Antibody Changes at the Surface of Yeast LST7

The surface that this antibody covers on LST7, a protein of Saccharomyces cerevisiae, combines a short strand, part of a helix and neighboring loops. It offers backbone groups for hydrogen bonding, hydrophobic side chains for packing, and charges of both signs.

Target sequence: MSSTVISLAHFCDKHGPRIISVTQSAEKGTLGEELLVPDYPTESYCESCLLQFPEESTRSMRCFIEDVPFITTQYSSIRYQLLNSIIKRAFSEETMIYDNMPFIFFDDLRGLNLVIGFKLYDENARGNERRYCFILTVDSRSHDDSMKMLSEHWNFIIGGFDKMIAYIKNIHKSEFLGKNKTVENNLETLNNNAFIGSYLRANKSKFGRNLVSLTDDKFLFVRIHKWNSFLLHTVMNENKLP

Starting antibody variable domains: VH: QITLKESGPTLVKPTQTLTLTCTFSGFSLSVSGVAVSWIRQPPGKALEWLASIYWDDSKYNNPSLKSRLTVTKDTSKNQVVLTMTNMDPVDTATYYCARLEDYTYFDSWGQGTLVTVSS VL: DIQMTQSPSSLSTSVGDRVTITCRASQGISSYLAWYQQKPGKAPKLLIYDASSLESGVASRFSGSGSGTDFTFTISSLQPEDVATYFCQQFYSYPRTFGQGTKLEIK

A model of the two together, with the target as the first chain:
Amino acid sequence: MSSTVISLAHFCDKHGPRIISVTQSAEKGTLGEELLVPDYPTESYCESCLLQFPEESTRSMRCFIEDVPFITTQYSSIRYQLLNSIIKRAFSEETMIYDNMPFIFFDDLRGLNLVIGFKLYDENARGNERRYCFILTVDSRSHDDSMKMLSEHWNFIIGGFDKMIAYIKNIHKSEFLGKNKTVENNLETLNNNAFIGSYLRANKSKFGRNLVSLTDDKFLFVRIHKWNSFLLHTVMNENKLP
Amino acid sequence: QITLKESGPTLVKPTQTLTLTCTFSGFSLSVSGVAVSWIRQPPGKALEWLASIYWDDSKYNNPSLKSRLTVTKDTSKNQVVLTMTNMDPVDTATYYCARLEDYTYFDSWGQGTLVTVSS
Amino acid sequence: DIQMTQSPSSLSTSVGDRVTITCRASQGISSYLAWYQQKPGKAPKLLIYDASSLESGVASRFSGSGSGTDFTFTISSLQPEDVATYFCQQFYSYPRTFGQGTKLEIK
Repeated sequence: MSSTVISLAHFCDKHGPRIISVTQSAEKGTLGEELLVPDYPTESYCESCLLQFPEESTRSMRCFIEDVPFITTQYSSIRYQLLNSIIKRAFSEETMIYDNMPFIFFDDLRGLNLVIGFKLYDENARGNERRYCFILTVDSRSHDDSMKMLSEHWNFIIGGFDKMIAYIKNIHKSEFLGKNKTVENNLETLNNNAFIGSYLRANKSKFGRNLVSLTDDKFLFVRIHKWNSFLLHTVMNENKLP
Repeated sequence: QITLKESGPTLVKPTQTLTLTCTFSGFSLSVSGVAVSWIRQPPGKALEWLASIYWDDSKYNNPSLKSRLTVTKDTSKNQVVLTMTNMDPVDTATYYCARLEDYTYFDSWGQGTLVTVSS
Repeated sequence: DIQMTQSPSSLSTSVGDRVTITCRASQGISSYLAWYQQKPGKAPKLLIYDASSLESGVASRFSGSGSGTDFTFTISSLQPEDVATYFCQQFYSYPRTFGQGTKLEIK
């Protein structure tokens, strides 16, 4: 069974590396219900770590492309330990610059992983920024087969991740500029240097924000799910091109 | 091609219960974020959303009618059923079912069925 | 509940004129607004989604703009086939709510 997956992860100020979402496929012609996670405990997830769909109770998304089910969840009971190991490696890499430059790593434990990191401004975060990455994981029996698949789809995968990252950065930039204008106006209104300094420090002690909040896009993870499902389907079904 | 069709009685007496069936094709309620919704329109008046039922059986009813509405689905038959109790002449309207995709707006509508409530 | 207020309630104008309809939400709804056209005896038809995005197959003379609480629907040059009632609808939250409609007629 091929276990090629796409993940979105971040580095949480409280929890370190955490998976936000993972998109996986199931067998063609099935509903993929073994991958659905209708409920799981969220008490240990902070606001910045949670996968957030438009309806509060929703924990999974499913779509179908040519009868292949694609499922996005925050938790993967099948790949839990593998994905945790992958993101710990990815966020510890000194060469990851978080400027959309891809890098790869391979070993027998983690398989072949293509990683693209990016940053978003968050005044509530340590250092005023949040670090994210998209990861394509190719778990094949052969390193040569994995590298062949990756090399054949390199430009497609990187272009696909770049498009989604550009979308996220663009809508975050629009939301950030709107909030900065409001903050600037509020600071001008208050015009109190000692009070303003204390107020700003109190705001910076607040918890980090969810990616939906940072972008003001309630449907963001629906878009990520559909886009990642499309990318996976294309990579997995190249041999079925007409 | 996506189609939806409403079926059920066109005349109902006051206090009776209305049951309408939406039969659809061209999409599935197994897809996340997909719902079938019921909307009504009294003659010459605004549209009023009644209820939505999602792929995962999540249900939303208009609070102003909450105790009167029941919505159920049969995903294998591509059907959604609306039940509305204690009908009154003010409930006379054209009733539509519509598809909602990705938790958004109503992108496909049935033709509607006029339900008249009178003695 | 989010109330949607449309203005005007009816409008009579000439072929070729620019038509403007406004919709105001009782609270911020970001860009989660749709516009529908409904011809007599027919079901509503989606024209605009996400406040400003044109649905496939819809004529380019239709457009939408706005975010937050104030939204505008425009027909750049009115055509005879555009006689209909137009509704806005928010999809920010449940209950989904519609504007009361704007009936557009030709003089």

Antibody residues are marked heavy or light, and all others belong to LST7. Numbering is sequential along each chain. Initially, the first heavy loop lies along Met61 to Phe64, the second meets Glu55, and the third joins the light chain around Lys218, Phe219, Val222 and Lys226. All structures and binding effects here are computed estimates, untested by experiment. The starting antibody is the current lead until a variant improves on it.

Variant 1. State how threonine in place of heavy Val31, asparagine in place of heavy Ser58 and glutamate in place of light Asp50 alter the interaction.

Result: The predicted interaction is essentially unaltered, so the changes are dropped. The longer glutamate forms a salt bridge with Arg223, but threonine only grazes Phe64, where valine packed, and asparagine stays at the fringe of Ser57. Hydrogen bonds to Glu55 and Thr58 also disappear, so gains and losses may cancel.

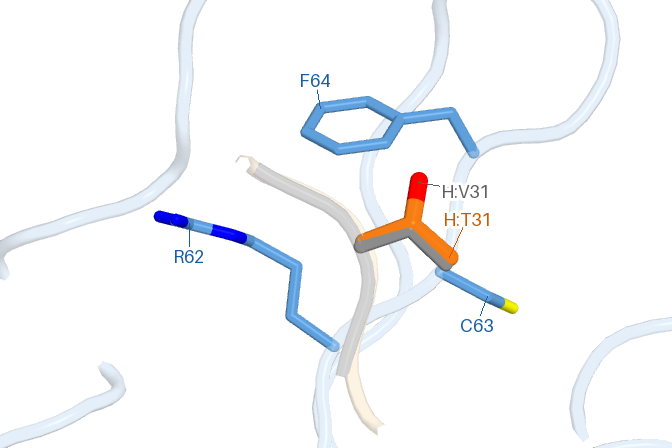
Threonine in place of heavy Val31 is shown with Arg62, Cys63 and Phe64, with the old side chain gray, the new one orange and target residues blue. These views use one predicted model apiece and draw its polar contacts as dashes; only those that persist from model to model count as bonds in the text.

Variant 2. With threonine in place of heavy Val31, asparagine in place of heavy Asp56 and aspartate in place of heavy Ser58, is binding worse than the current lead's?

Result: Probably, according to the prediction, and the lead stays. The new aspartate hydrogen-bonds to Ser57 and threonine rests against Cys63, but the antibody shifts. Heavy Tyr60 leaves Glu55, and heavy Tyr103 loses its bond to Thr58.

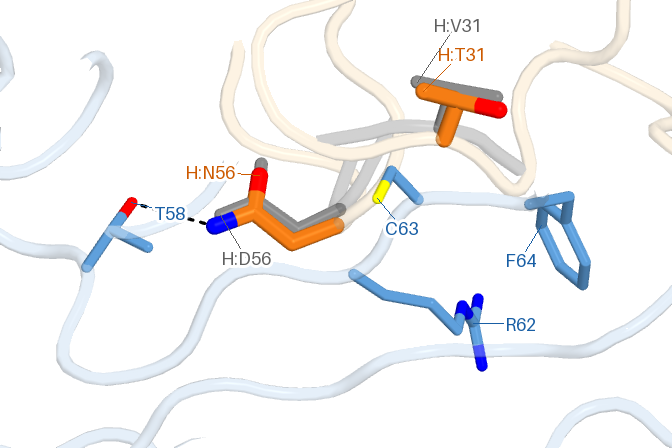
Threonine in place of heavy Val31 and asparagine in place of heavy Asp56 are shown with Thr58, Arg62, Cys63 and Phe64.

Variant 3. Explain what threonine in place of heavy Val31, phenylalanine in place of heavy Tyr103 and glutamate in place of light Asp50 do to binding.

Result: They greatly impair predicted binding and are discarded. No reliable placement emerges. In the lead, heavy Tyr103 lies against Pro54, Glu55 and Val222 and hydrogen-bonds to Thr58. Its missing hydroxyl is the likely problem, since variant 1 tolerates the other two changes. However, that variant also loses the Thr58 bond, so this bond alone is no explanation.

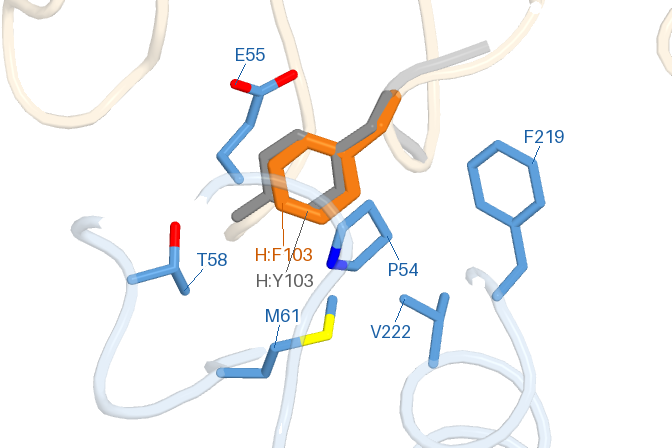
Phenylalanine in place of heavy Tyr103 is shown with Pro54, Glu55, Thr58, Met61, Phe219 and Val222.

Variant 4. Do histidine in place of heavy Tyr60 and tryptophan in place of light Tyr32 bring about stronger binding than the current lead's?

Result: No, predicted binding weakens sharply, and the lead stands. Heavy Tyr60 ordinarily hydrogen-bonds to Glu55, while light Tyr32 bonds to the Lys218 backbone and touches Phe219. Histidine may be too short or tryptophan too bulky, but the new complex is too uncertain to tell.

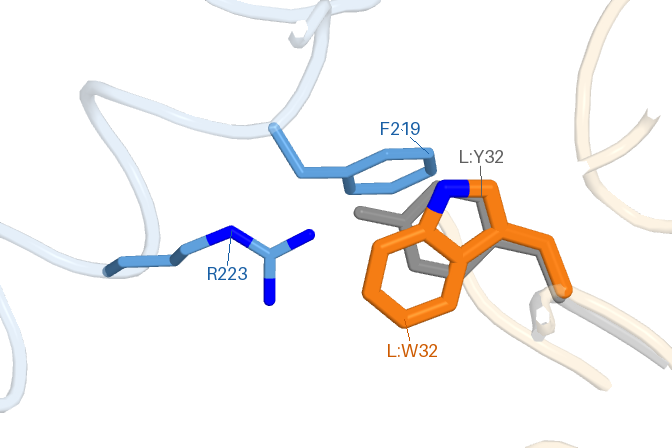
Tryptophan in place of light Tyr32 is shown with Phe219 and Arg223, with the old antibody overlaid on the new pose.

Variant 5. State how leucine in place of heavy Ser30 and threonine in place of heavy Val31 alter the interaction.

Result: The predicted interaction is enhanced, and this becomes the current lead. Leucine keeps serine's backbone bond to Arg62 and its contact with Phe64, while threonine packs against Cys63 instead of Phe64. A larger hydrophobic side chain may suit the Phe64 ring, although both changes could contribute. The gain comes despite lost hydrogen bonds to Glu55 and Thr58.

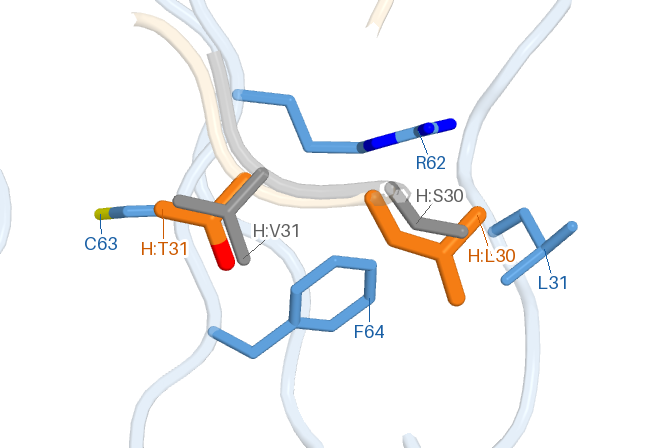
Leucine in place of heavy Ser30 and threonine in place of heavy Val31 are shown with Leu31, Arg62, Cys63 and Phe64.

Variant 6. With arginine in place of heavy Leu30 and serine in place of heavy Ala35, is binding worse than the current lead's?

Result: Yes, it is predicted to be worse, and neither change is kept. Arginine preserves leucine's contacts and adds target Leu31, while serine, like alanine, makes no lasting contact. Elsewhere, polar links to Glu55 and Lys226 appear, but heavy Trp55 and heavy Tyr60 lose packing, which may cost more.

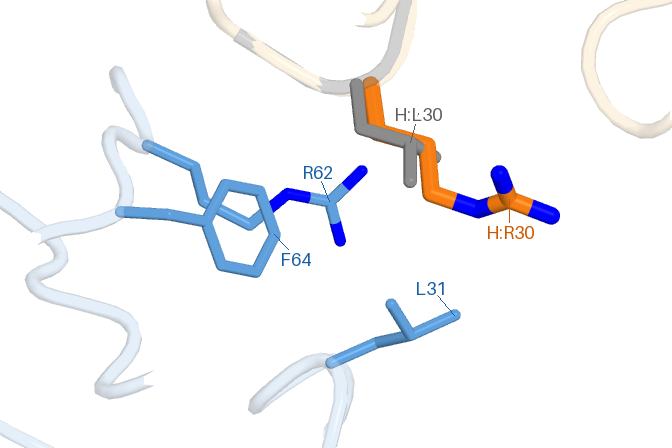
Arginine in place of heavy Leu30 is shown with target Leu31, Arg62 and Phe64.

Variant 7. Explain what serine in place of heavy Leu30 and tyrosine in place of light Arg96 do to binding.

Result: They severely impair predicted binding, leave no dependable pose and are dropped. In the lead, light Arg96 forms a salt bridge with Glu55, which neutral tyrosine cannot reproduce. Removing leucine from beside Phe64 may add to the loss.

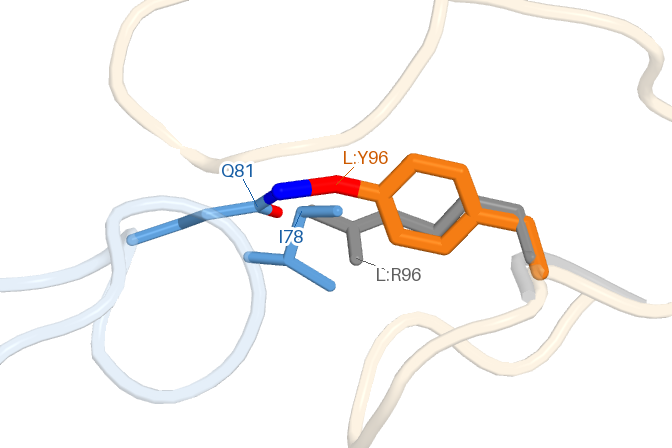
Tyrosine in place of light Arg96 is shown with Ile78 and Gln81, with the old antibody overlaid on the new pose.

Variant 8. Do serine in place of heavy Leu30, tyrosine in place of heavy Ala35 and glutamate in place of light Asp50 bring about stronger binding?

Result: No, predicted binding is far weaker, and the lead remains. The antibody cannot be placed with confidence. Heavy Ala35 has no stable target contact, so a large ring there might instead disturb the antibody's own loops.

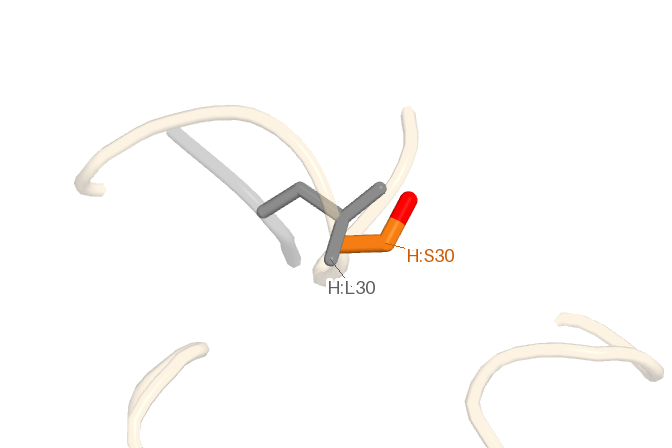
Serine in place of heavy Leu30 is shown with the old antibody overlaid on the new pose.

Variant 9. State how serine in place of heavy Leu30 and glutamate in place of light Asp50 alter the interaction.

Result: The predicted interaction is diminished, so the lead holds. Serine still meets Arg62 and Phe64, and glutamate pairs with Arg223, but heavy Trp55 leaves Ser60. The smaller serine may cover Phe64 less well. This variant does retain a defined pose, and variants 3 and 8 each differ from it by one residue, implicating heavy Phe103 and heavy Tyr35 in their large losses.

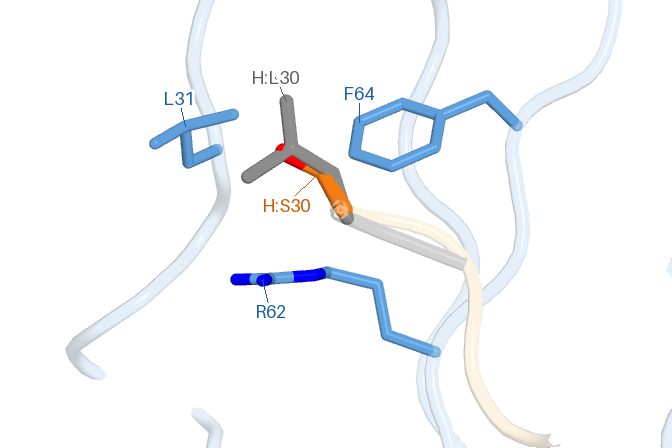
Serine in place of heavy Leu30 is shown with target Leu31, Arg62 and Phe64.

Variant 10. With asparagine in place of light Ser30, is binding worse than the current lead's?

Result: No, it is predicted to be about equivalent, and the lead is unchanged. Serine hardly reaches Asp216, whereas asparagine hydrogen-bonds to its backbone and side chain. Lost packing by heavy Trp55 and heavy Tyr60, plus heavy Asp56 approaching the like-charged Glu56, may offset this.

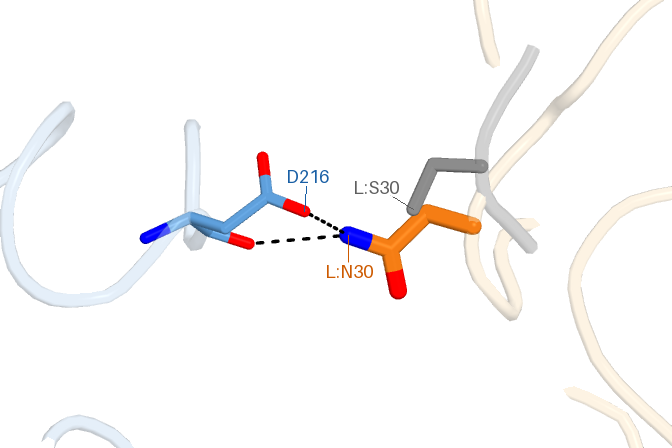
Asparagine in place of light Ser30 is shown with Asp216.

Variant 11. Explain what arginine in place of heavy Leu30, lysine in place of heavy Ser58 and asparagine in place of light Ser30 do to binding.

Result: They enhance predicted binding, and all three enter the current lead. Arginine keeps the Arg62 and Phe64 contacts and adds target Leu31. Asparagine bonds to the Asp216 backbone, and heavy Asp56 gains a bond to Thr58. Lysine only brushes Glu55 and Glu56, but its positive charge may suit that acidic loop. Since neither arginine in variant 6 nor asparagine in variant 10 brings a gain, lysine or the combination probably matters.

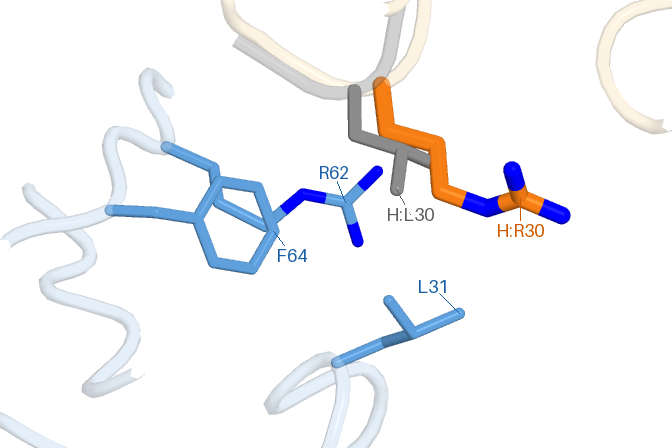
Arginine in place of heavy Leu30 is shown with target Leu31, Arg62 and Phe64.

Variant 12. Do glutamate in place of heavy Asp56, arginine in place of heavy Asp57, glutamine in place of heavy Glu101 and glutamate in place of light Asp50 bring about stronger binding?

Result: No, predicted binding roughly matches that of the current lead, which stays. The Arg223 salt bridge forms, perhaps balancing the loss of heavy Asp56's hydrogen bonds to Thr58. The new arginine finds no steady partner, and glutamine, like its predecessor, scarcely meets Lys226.

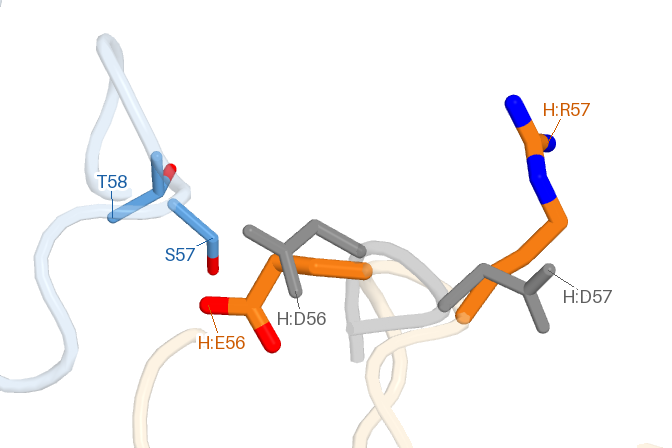
Glutamate in place of heavy Asp56 and arginine in place of heavy Asp57 are shown with target Ser57 and Thr58.

Variant 13. State how glutamate in place of heavy Asp56 and glutamine in place of heavy Thr104 alter the interaction.

Result: They leave the predicted interaction about the same and are not adopted. Glutamine rests on Phe219 as threonine does. Glutamate gives up the Thr58 bonds, while a new salt bridge from heavy Lys58 to Glu55 may compensate.

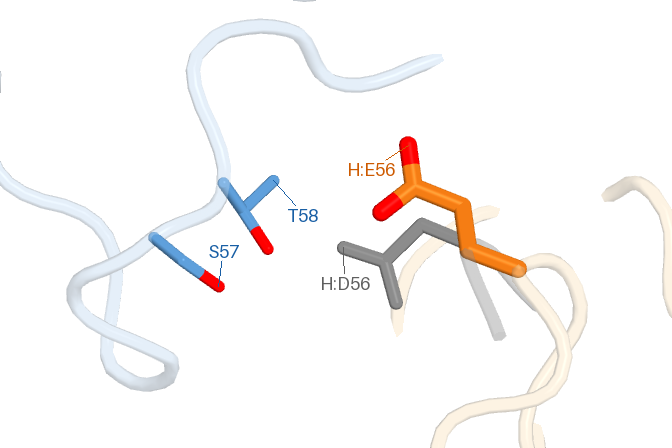
Glutamate in place of heavy Asp56 is shown with target Ser57 and Thr58.

Variant 14. With glutamate in place of heavy Asp56, arginine in place of heavy Tyr60 and glutamate in place of light Asp50, is binding worse than the current lead's?

Result: No, it is predicted to be comparable, and the lead stays. The Thr58 bonds again go and the Arg223 bridge appears. Arginine replaces tyrosine's packing and hydrogen bond at Glu55 with a salt bridge, suggesting that this target residue accepts either partner.

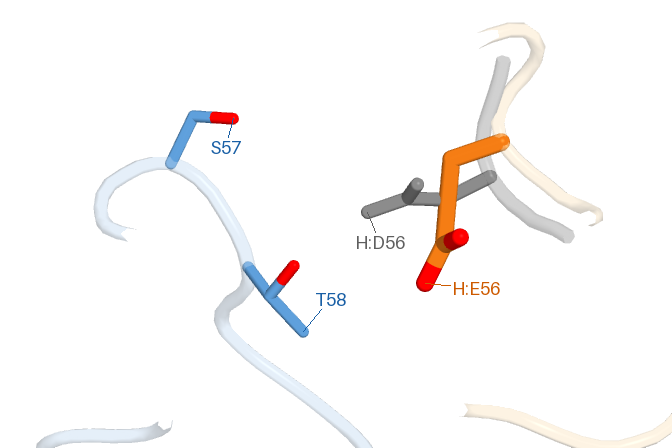
Glutamate in place of heavy Asp56 is shown with target Ser57 and Thr58.

Variant 15. Explain what glutamate in place of heavy Asp56, glutamine in place of both heavy Glu101 and heavy Thr104, and glutamate in place of light Asp50 do to binding.

Result: They enhance predicted binding, and all four are kept. Light Glu50 pairs with Arg223 and heavy Gln104 maintains the Phe219 contact, while heavy Glu56 and heavy Gln101 lose touch with Thr58 and Lys226. Elsewhere, heavy Arg30 trades target Leu31 for a salt bridge with Asp67, and heavy Trp55 moves from Ser60 to Arg62. Each change also occurs in a variant without a gain, so the benefit seems to depend on their combination.

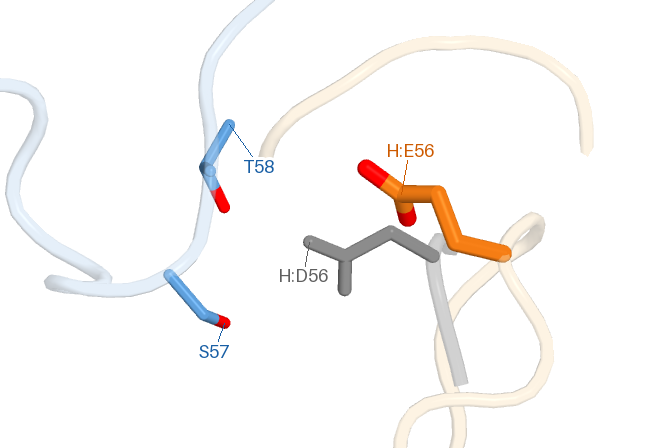
Glutamate in place of heavy Asp56 is shown with target Ser57 and Thr58.

Variant 15 is the best design overall and is predicted to bind far better than the starting antibody. It carries heavy Arg30, heavy Thr31, heavy Glu56, heavy Lys58, heavy Gln101, heavy Gln104, light Asn30 and light Glu50.

Final sequence: VH: QITLKESGPTLVKPTQTLTLTCTFSGFSLRTSGVAVSWIRQPPGKALEWLASIYWEDKKYNNPSLKSRLTVTKDTSKNQVVLTMTNMDPVDTATYYCARLQDYQYFDSWGQGTLVTVSS VL: DIQMTQSPSSLSTSVGDRVTITCRASQGINSYLAWYQQKPGKAPKLLIYEASSLESGVASRFSGSGSGTDFTFTISSLQPEDVATYFCQQFYSYPRTFGQGTKLEIK

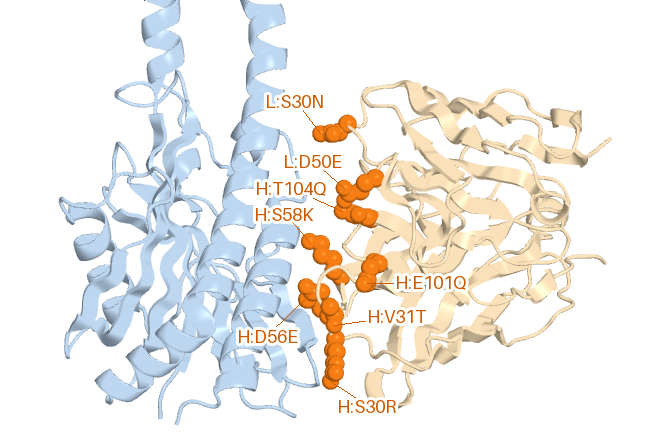
The whole final complex is shown with LST7 pale blue, the antibody pale orange and side chains that differ from the start as orange spheres.

Along the target strand, the predictions favor backbone hydrogen bonds from heavy positions 30 and 32 to Arg62, with heavy Thr31 against Cys63. They prefer a long side chain at heavy 30 beside Phe64, either leucine or, in suitable company, arginine. At the acidic loop, they favor tyrosine or arginine at heavy 60, arginine at light 96 and, as part of a combination, lysine at heavy 58.

Around Phe219, the favored designs keep an aromatic cluster of heavy Tyr103, light Tyr32 and light Phe91. Polar partners border it in the best design: heavy Asp102 for Lys226, light Glu50 for Arg223 and light Asn30 for Asp216. The predictions argue against removing the hydroxyl of heavy Tyr103 or putting a bulky ring at heavy 35 and, less conclusively, against replacing light Arg96 or pairing heavy His60 with light Trp32. An added salt bridge or hydrogen bond does not by itself ensure a predicted gain, so each is best judged together with the contacts that shift around it.